Antibody Fv design against a Desulfuromonadales DUF503 domain-containing protein

Target sequence: MVVGVLRLDIRLYDTQSLKQKRSQVNKITARLRSRYPVSVAEVGCQDLLQRAVIGLSMTAGSESQLESVFHKVESEIESCGFAELLDTDVEFLHYGEDFS

Starting Fv, with heavy chain (HC) and light chain (LC) each numbered sequentially: VH: QVQLVESGGGVVQPGRSLRLSCAASGFTFSLRNMHWVRQAPGKGLEWVALIRALSGKQYYADSVKGRFTISRDNSKNTVYLQVNTLRAEDTALYYCARRRFSDTPLLSATFDYWGQGTLVTVSS VL: QSVLTQPPSVSAAPGQMVTISCSGSSSNIGRYDVSWYQHLPGTAPKLLIYDNNKRPSGIPDRFSGSKSGTSVTLGITGLQTGDEADYYCGTLDFDKAIVVFGGGTKLTVL

Predicted starting complex, target first:
Amino acid sequence: MVVGVLRLDIRLYDTQSLKQKRSQVNKITARLRSRYPVSVAEVGCQDLLQRAVIGLSMTAGSESQLESVFHKVESEIESCGFAELLDTDVEFLHYGEDFS
Amino acid sequence: QVQLVESGGGVVQPGRSLRLSCAASGFTFSLRNMHWVRQAPGKGLEWVALIRALSGKQYYADSVKGRFTISRDNSKNTVYLQVNTLRAEDTALYYCARRRFSDTPLLSATFDYWGQGTLVTVSS
Amino acid sequence: QSVLTQPPSVSAAPGQMVTISCSGSSSNIGRYDVSWYQHLPGTAPKLLIYDNNKRPSGIPDRFSGSKSGTSVTLGITGLQTGDEADYYCGTLDFDKAIVVFGGGTKLTVL
């Protein structure tokens, strides 16, 4: 079993209020949640109008499944038109059985 | 041991090209964002380029945009910098650097390992 | 011309203390954690401080970092001749969407 963690540092264009920011962040997280088998939330910069940090995780049988999904997630953000992906962090955590 | 080893520097005339390489070992290269940073003689550090781990999305400093291309080959644990249309001001020691994975939910541009650098000299 | 401003040089005697400042803006130090690097000529730069005030394994506690508003400070106590190096602050810049560094500070141990 492998768990993937992806963190996304996002610049949001033209947000003038926290209500507007919440709406844009909710569009992103809802789209990711509906299209991919991921858990997703805003995990940082909640009080900043034009920046959000979104964290997501996924459990899979292989690293290649995680890589494929996380690549698509990054492309989704890059193509959304109202946000820019500034940076990312990725970690894969392996959980095996101890049978020694 | 994490190790980054740059190569491919040399003396070239203005307008020519070089390909810099950075061979990585001792870590899971395919999951790490990789950067190039340079230092001109008598100057400070200047960030040059970034390539992301998964998407391979590339970012460049304005001073090199359109002339330099960063790439990676995860099967060879290598990041490359193609430096085209070289100018005198591109003379520098070029480092590759690995971005640290953050302990916190906030991202940062922290470079925990650097190579020794490869020297590019642009002279006529 | 660096985005982050550092003094060009500082000096002190062995055993003394120095501080090195790094000033930025709300688009960089005001939004992102800052790293410090030690650069001995002829060697690779070395991570000294990350996340404003944290030390990697192997960095002695006489090196410290702090942050106030849009400025950070590196503190070095018990100066040794081996501390003579260039020191750089670095962080992300939100508005430029790039990594930025200070101009560097040359520490001389007299």

All structures and binding outcomes here are predictions, with no measured affinities behind them.

Round 1. HC R52F, in CDR-H2, improves predicted binding over the starting design. The arginine forms a salt bridge with target E78, touches L85 and hydrogen-bonds to the L86 backbone. Phenylalanine gives up the polar links and lies along target strand residues L85, L86, D87 and T88, while HC N33 gains a hydrogen bond to target T88. Covering this strand seems worth more than the salt bridge. The mutant becomes the reference, the best design so far.

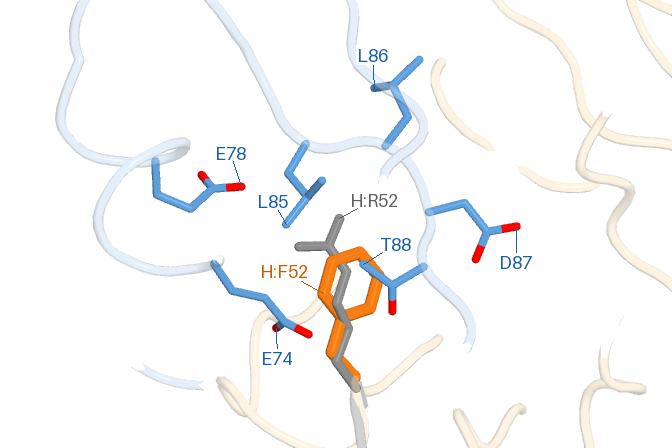
HC R52F near target E78 and L85 to T88, with the old side chain gray, the new one orange and target residues blue. Only one of the repeated predictions is pictured each time, with dashes for its possible hydrogen bonds; only those that persist from model to model count as bonds in the text.

Round 2. HC N33S, in CDR-H1, ranks worse than the reference and is dropped. Asparagine hydrogen-bonds to target D87 and T88, including the T88 backbone, whereas serine only grazes T88. It is probably too short to replace the amide, which can both donate and accept hydrogen bonds.

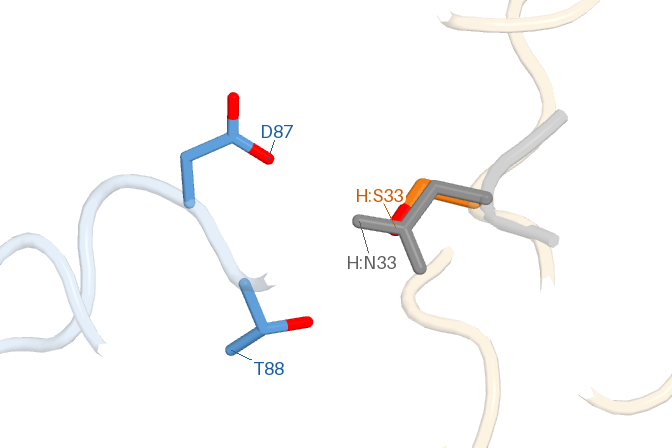
HC N33S beside target D87 and T88.

Round 3. HC F101K, in CDR-H3, leaves predicted binding unchanged. The ring rests against target R7, D89, V90 and E91, while lysine engages only E91 and forms a salt bridge with it. The charge pair may offset the lost coverage. The reference keeps F101.

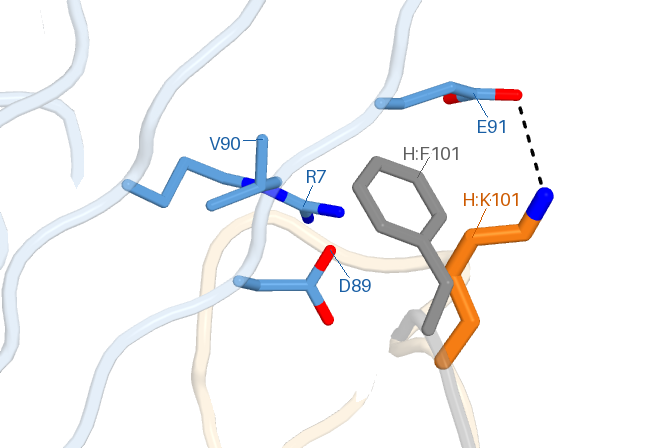
HC F101K with target R7, D89, V90 and E91.

Round 4. HC S55T, in CDR-H2, is predicted to be tolerated, without a gain. Serine hydrogen-bonds to E74 on the target helix. Threonine loses that bonding but sits against both E74 and H71, an apparently even trade. S55 stays.

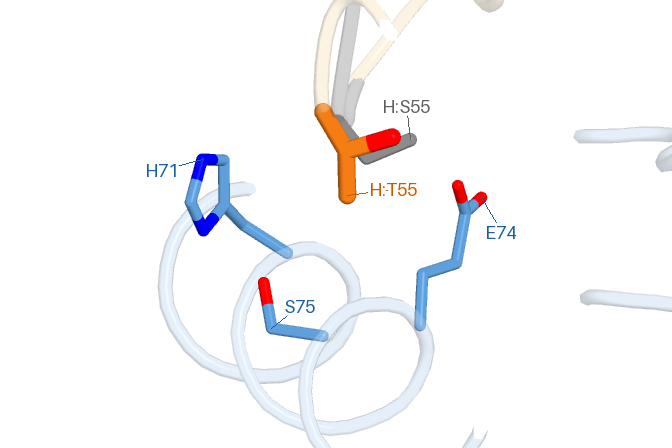
HC S55T next to target H71, E74 and S75.

Round 5. HC L107R, in CDR-H3, scores far below the reference and is discarded. Leucine nestles against target R7, D9, T88 and D89, and its backbone hydrogen-bonds to R51. Arginine keeps only a marginal contact with R51 and pairs with neither aspartate. A long, charged side chain probably cannot settle here between target R7 and R51, despite the nearby acids.

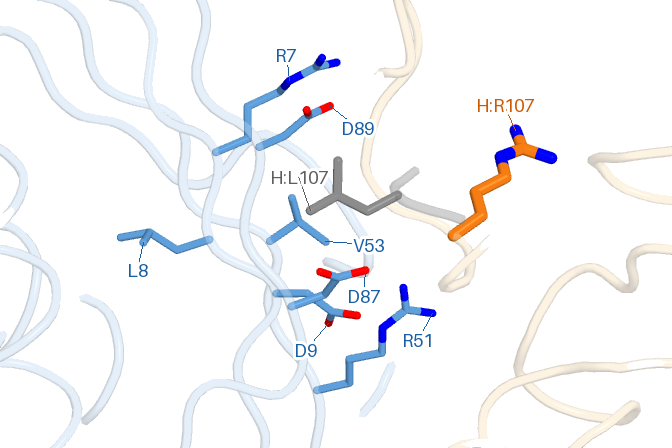
HC L107R among target R7, D9, R51 and D89.

Round 6. HC F52V is inferior by the score, so F52 stays. Valine still touches target D87 and T88 but no longer reaches L85 or L86. The pose shifts, bringing HC T28 against the target and costing HC N33 hydrogen bonds to target D87 and T88. Hydrophobicity alone seems insufficient without the ring's size and shape.

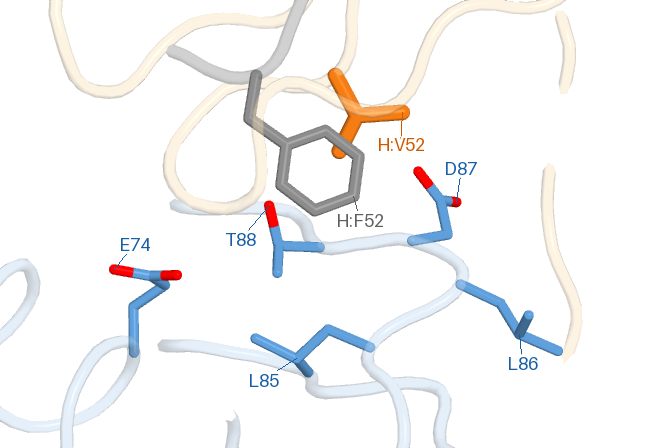
HC F52V along target L85 to T88.

Round 7. HC L54R, in CDR-H2, greatly reduces predicted binding and is not kept. Leucine contacts target F70, E74 and V90. Arginine retains these neighbors and adds a salt bridge to E74, but HC S55 loses its hold on that glutamate. The likely costs are displacing the serine and placing a charge against the nonpolar F70 and V90.

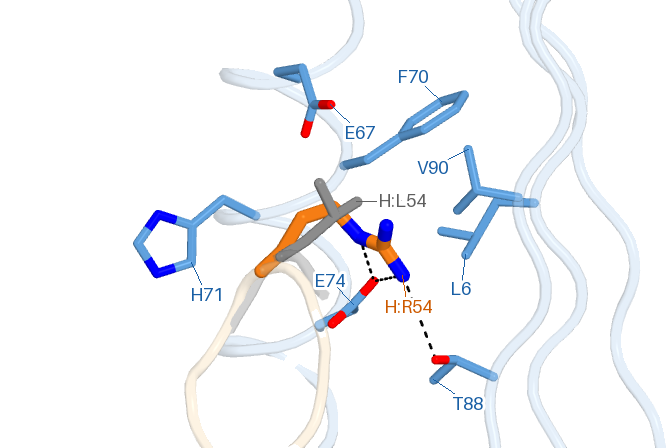
HC L54R with target F70, E74 and V90.

Round 8. HC S102N, in CDR-H3, ranks level with the reference. Serine's side-chain hydrogen bond to target D89 disappears, but the binder backbone still bonds to target R7 and D89. This suggests that the main chain does most of the work here. The reference retains S102.

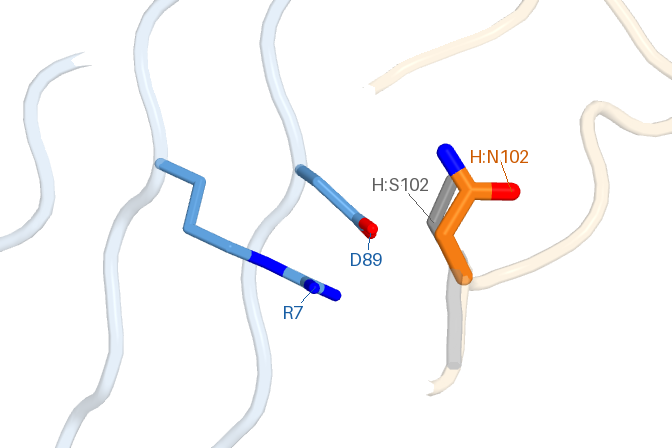
HC S102N beside target R7 and D89.

Round 9. HC N33Q is predicted to be damaging and is set aside. Glutamine keeps a hydrogen bond to target D87 but loses those to T88. Farther away, LC Y32 and LC D95 lose their bonds to target D9 and R11. With serine also falling short, this position appears to need an amide at asparagine's length.

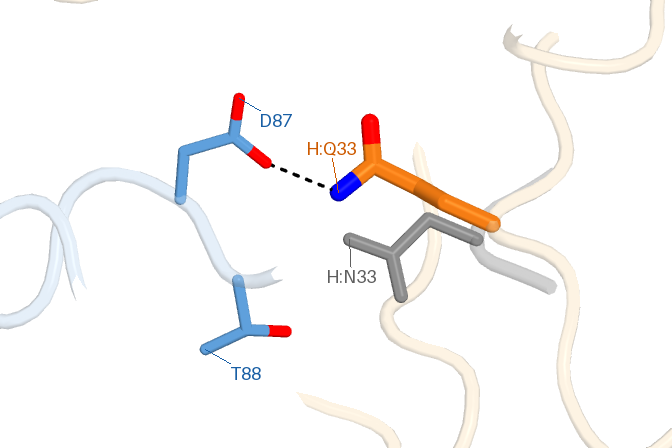
HC N33Q with target D87 and T88.

Round 10. LC F94E, in CDR-L3, scores below the reference, which stands. Phenylalanine fits against target R11, Q50, R51 and L86. Glutamate keeps only the backbone hydrogen bond to R11 and forms no salt bridge with either arginine, while LC R31, Y32 and D95 each lose a hydrogen bond. These arginines seem to serve better as a surface for a ring than as charge partners.

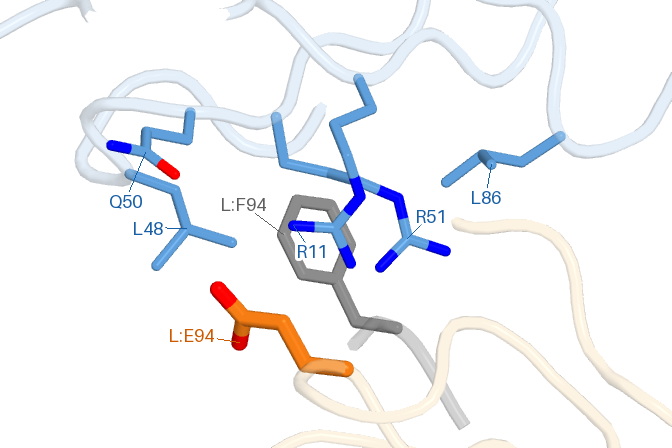
LC F94E near target R11, Q50, R51 and L86.

Round 11. HC F52Y ranks far worse and is not carried forward. Of the target stretch from L85 to T88 that phenylalanine covers, tyrosine touches only L86. HC N33, K57 and Y59 also lose polar links to target D87, E78 and L85, respectively. The added hydroxyl probably finds no room in the original arrangement.

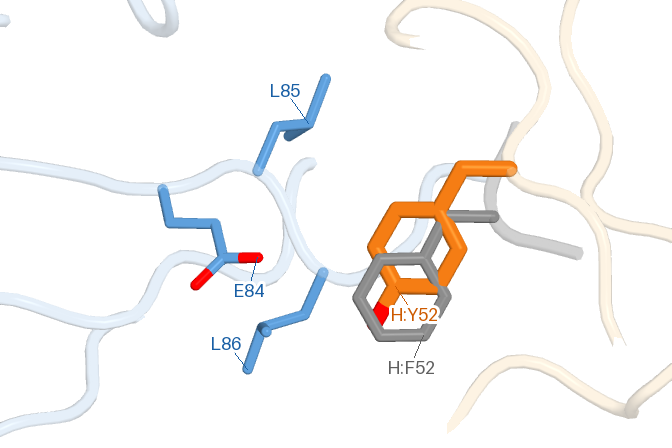
HC F52Y with target E84, L85 and L86, the old binder laid onto the new pose.

Round 12. With HC D103L, in CDR-H3, predicted binding is sharply reduced, so D103 stays. Both side chains merely brush target R7, and their own contacts do not explain the result. Elsewhere, HC F101 leaves target R7, HC K57 loses its salt bridge to E78, and LC Y32 loses its bond to D9. The aspartate may help shape the loop or offset nearby positive charge.

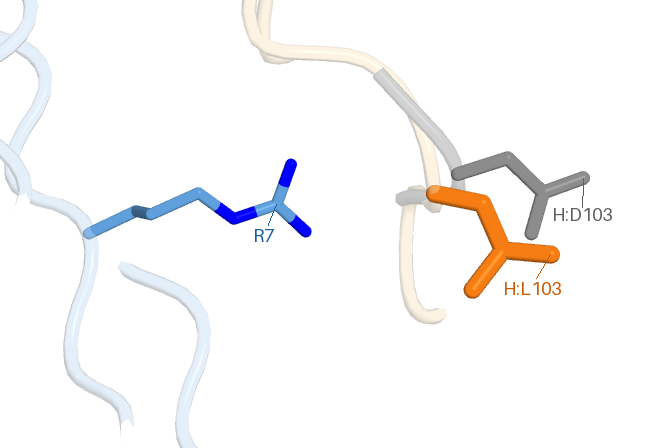
HC D103L near target R7.

Round 13. HC L107P scores about the same as the reference. Proline keeps the contact with target D9, gives up R7, T88, D89 and the backbone bond to R51, and meets C45 and V53 instead. HC Y59 also gains contact with target E84 to L86. Unlike arginine, a compact nonpolar residue seems able to find another seat here. L107 remains.

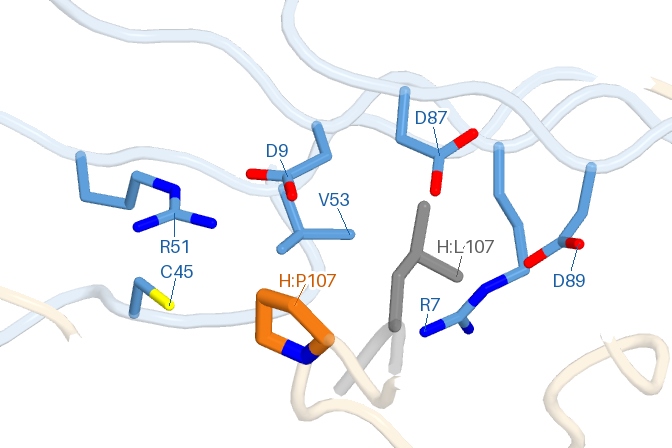
HC L107P with target R7, D9, C45, R51 and V53.

Round 14. HC F101L is superior by the score and becomes the new reference, alongside HC R52F. Leucine touches target D89 and E91 but releases R7 and V90, which the ring also contacted. Meanwhile HC R99 gains a hydrogen bond to the target T88 backbone, HC L107 reaches D87, and HC Y59 reaches L86. Lysine already showed that the ring is dispensable, and leucine may let its neighbors settle more closely.

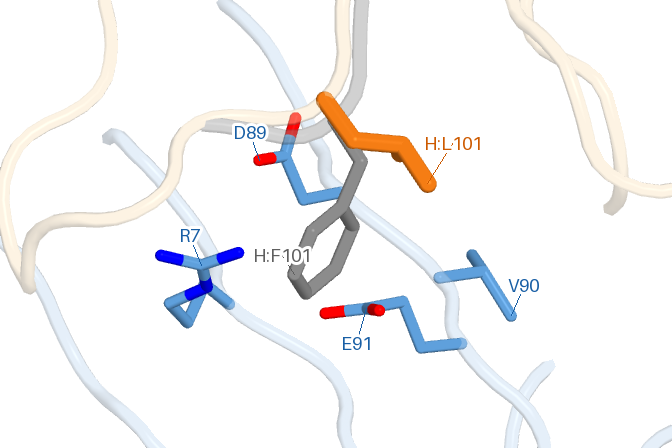
HC F101L with target R7, D89, V90 and E91.

Round 15. HC N33Q, now on the reference containing L101, ranks far worse and is dropped. Glutamine again bonds to target D87 but not T88. This time HC L106 also loses contact with target G44, and HC L107 loses its backbone bond to R51. The same local loss in both backgrounds strengthens the case for asparagine's geometry.

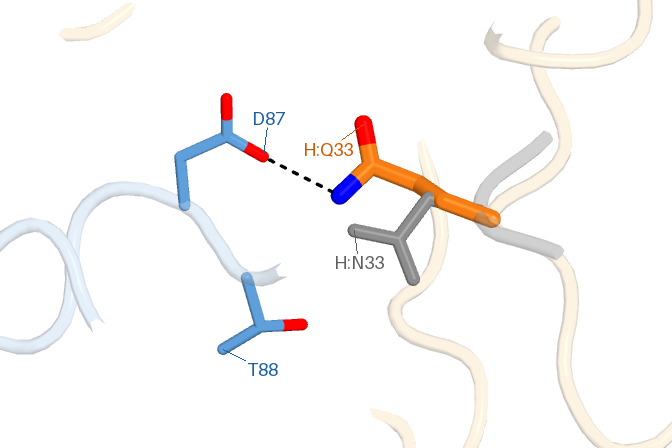
HC N33Q in the L101 background, beside target D87 and T88.

Round 16. HC R99K, in CDR-H3, makes no appreciable difference to predicted binding. Lysine preserves the salt bridges with target D87 and D89, though not arginine's hydrogen bond to the T88 backbone. Positive charge appears to be the useful shared feature. The reference keeps R99.

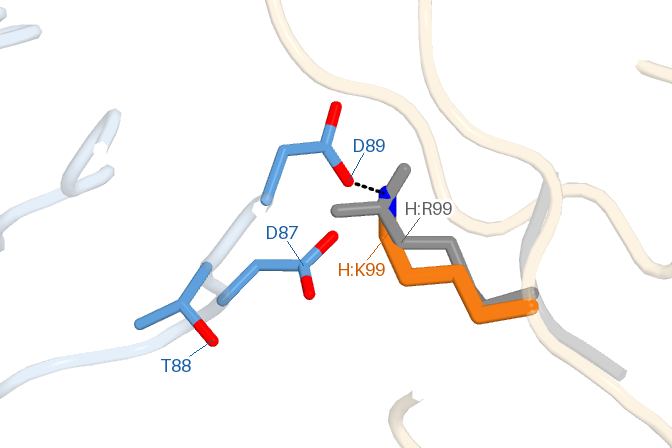
HC R99K with target D87, T88 and D89.

The best design overall carries HC R52F and HC F101L. It ranks far better than the start, and its interface is predicted with confidence.

Final sequence: VH: QVQLVESGGGVVQPGRSLRLSCAASGFTFSLRNMHWVRQAPGKGLEWVALIFALSGKQYYADSVKGRFTISRDNSKNTVYLQVNTLRAEDTALYYCARRRLSDTPLLSATFDYWGQGTLVTVSS VL: QSVLTQPPSVSAAPGQMVTISCSGSSSNIGRYDVSWYQHLPGTAPKLLIYDNNKRPSGIPDRFSGSKSGTSVTLGITGLQTGDEADYYCGTLDFDKAIVVFGGGTKLTVL

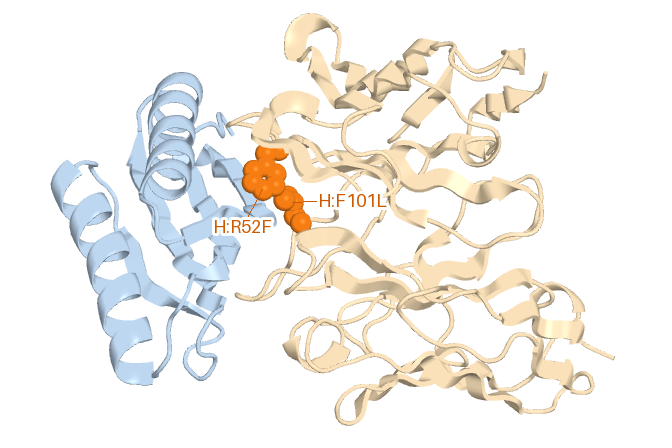
The final complex, with the target pale blue, the binder pale orange and side chains that differ from the start as orange spheres.

The predictions favor a binder that follows the target strand from L85 to E91. They call for phenylalanine at HC 52 to cover target L85 to T88, and asparagine at HC 33 to bond with D87 and T88. At HC 99, either arginine or lysine pairs with target D87 and D89. Leucine is the best residue tried at HC 101, beside target D89 and E91.

Around that strand, the favored contacts are largely nonpolar: leucine at HC 54 against target F70 and V90, leucine or proline at HC 107 near target D9, and phenylalanine at LC 94 against target R11, Q50, R51 and L86. HC 55 accepts serine or threonine, and HC 102 serine or asparagine. HC D103 is worth keeping despite its minimal contact.

The predictions argue against arginine at HC 54 or 107 and glutamate at LC 94, even with opposite charges nearby. They also disfavor valine or tyrosine at HC 52 and serine or glutamine at HC 33, where exact size and shape appear to matter.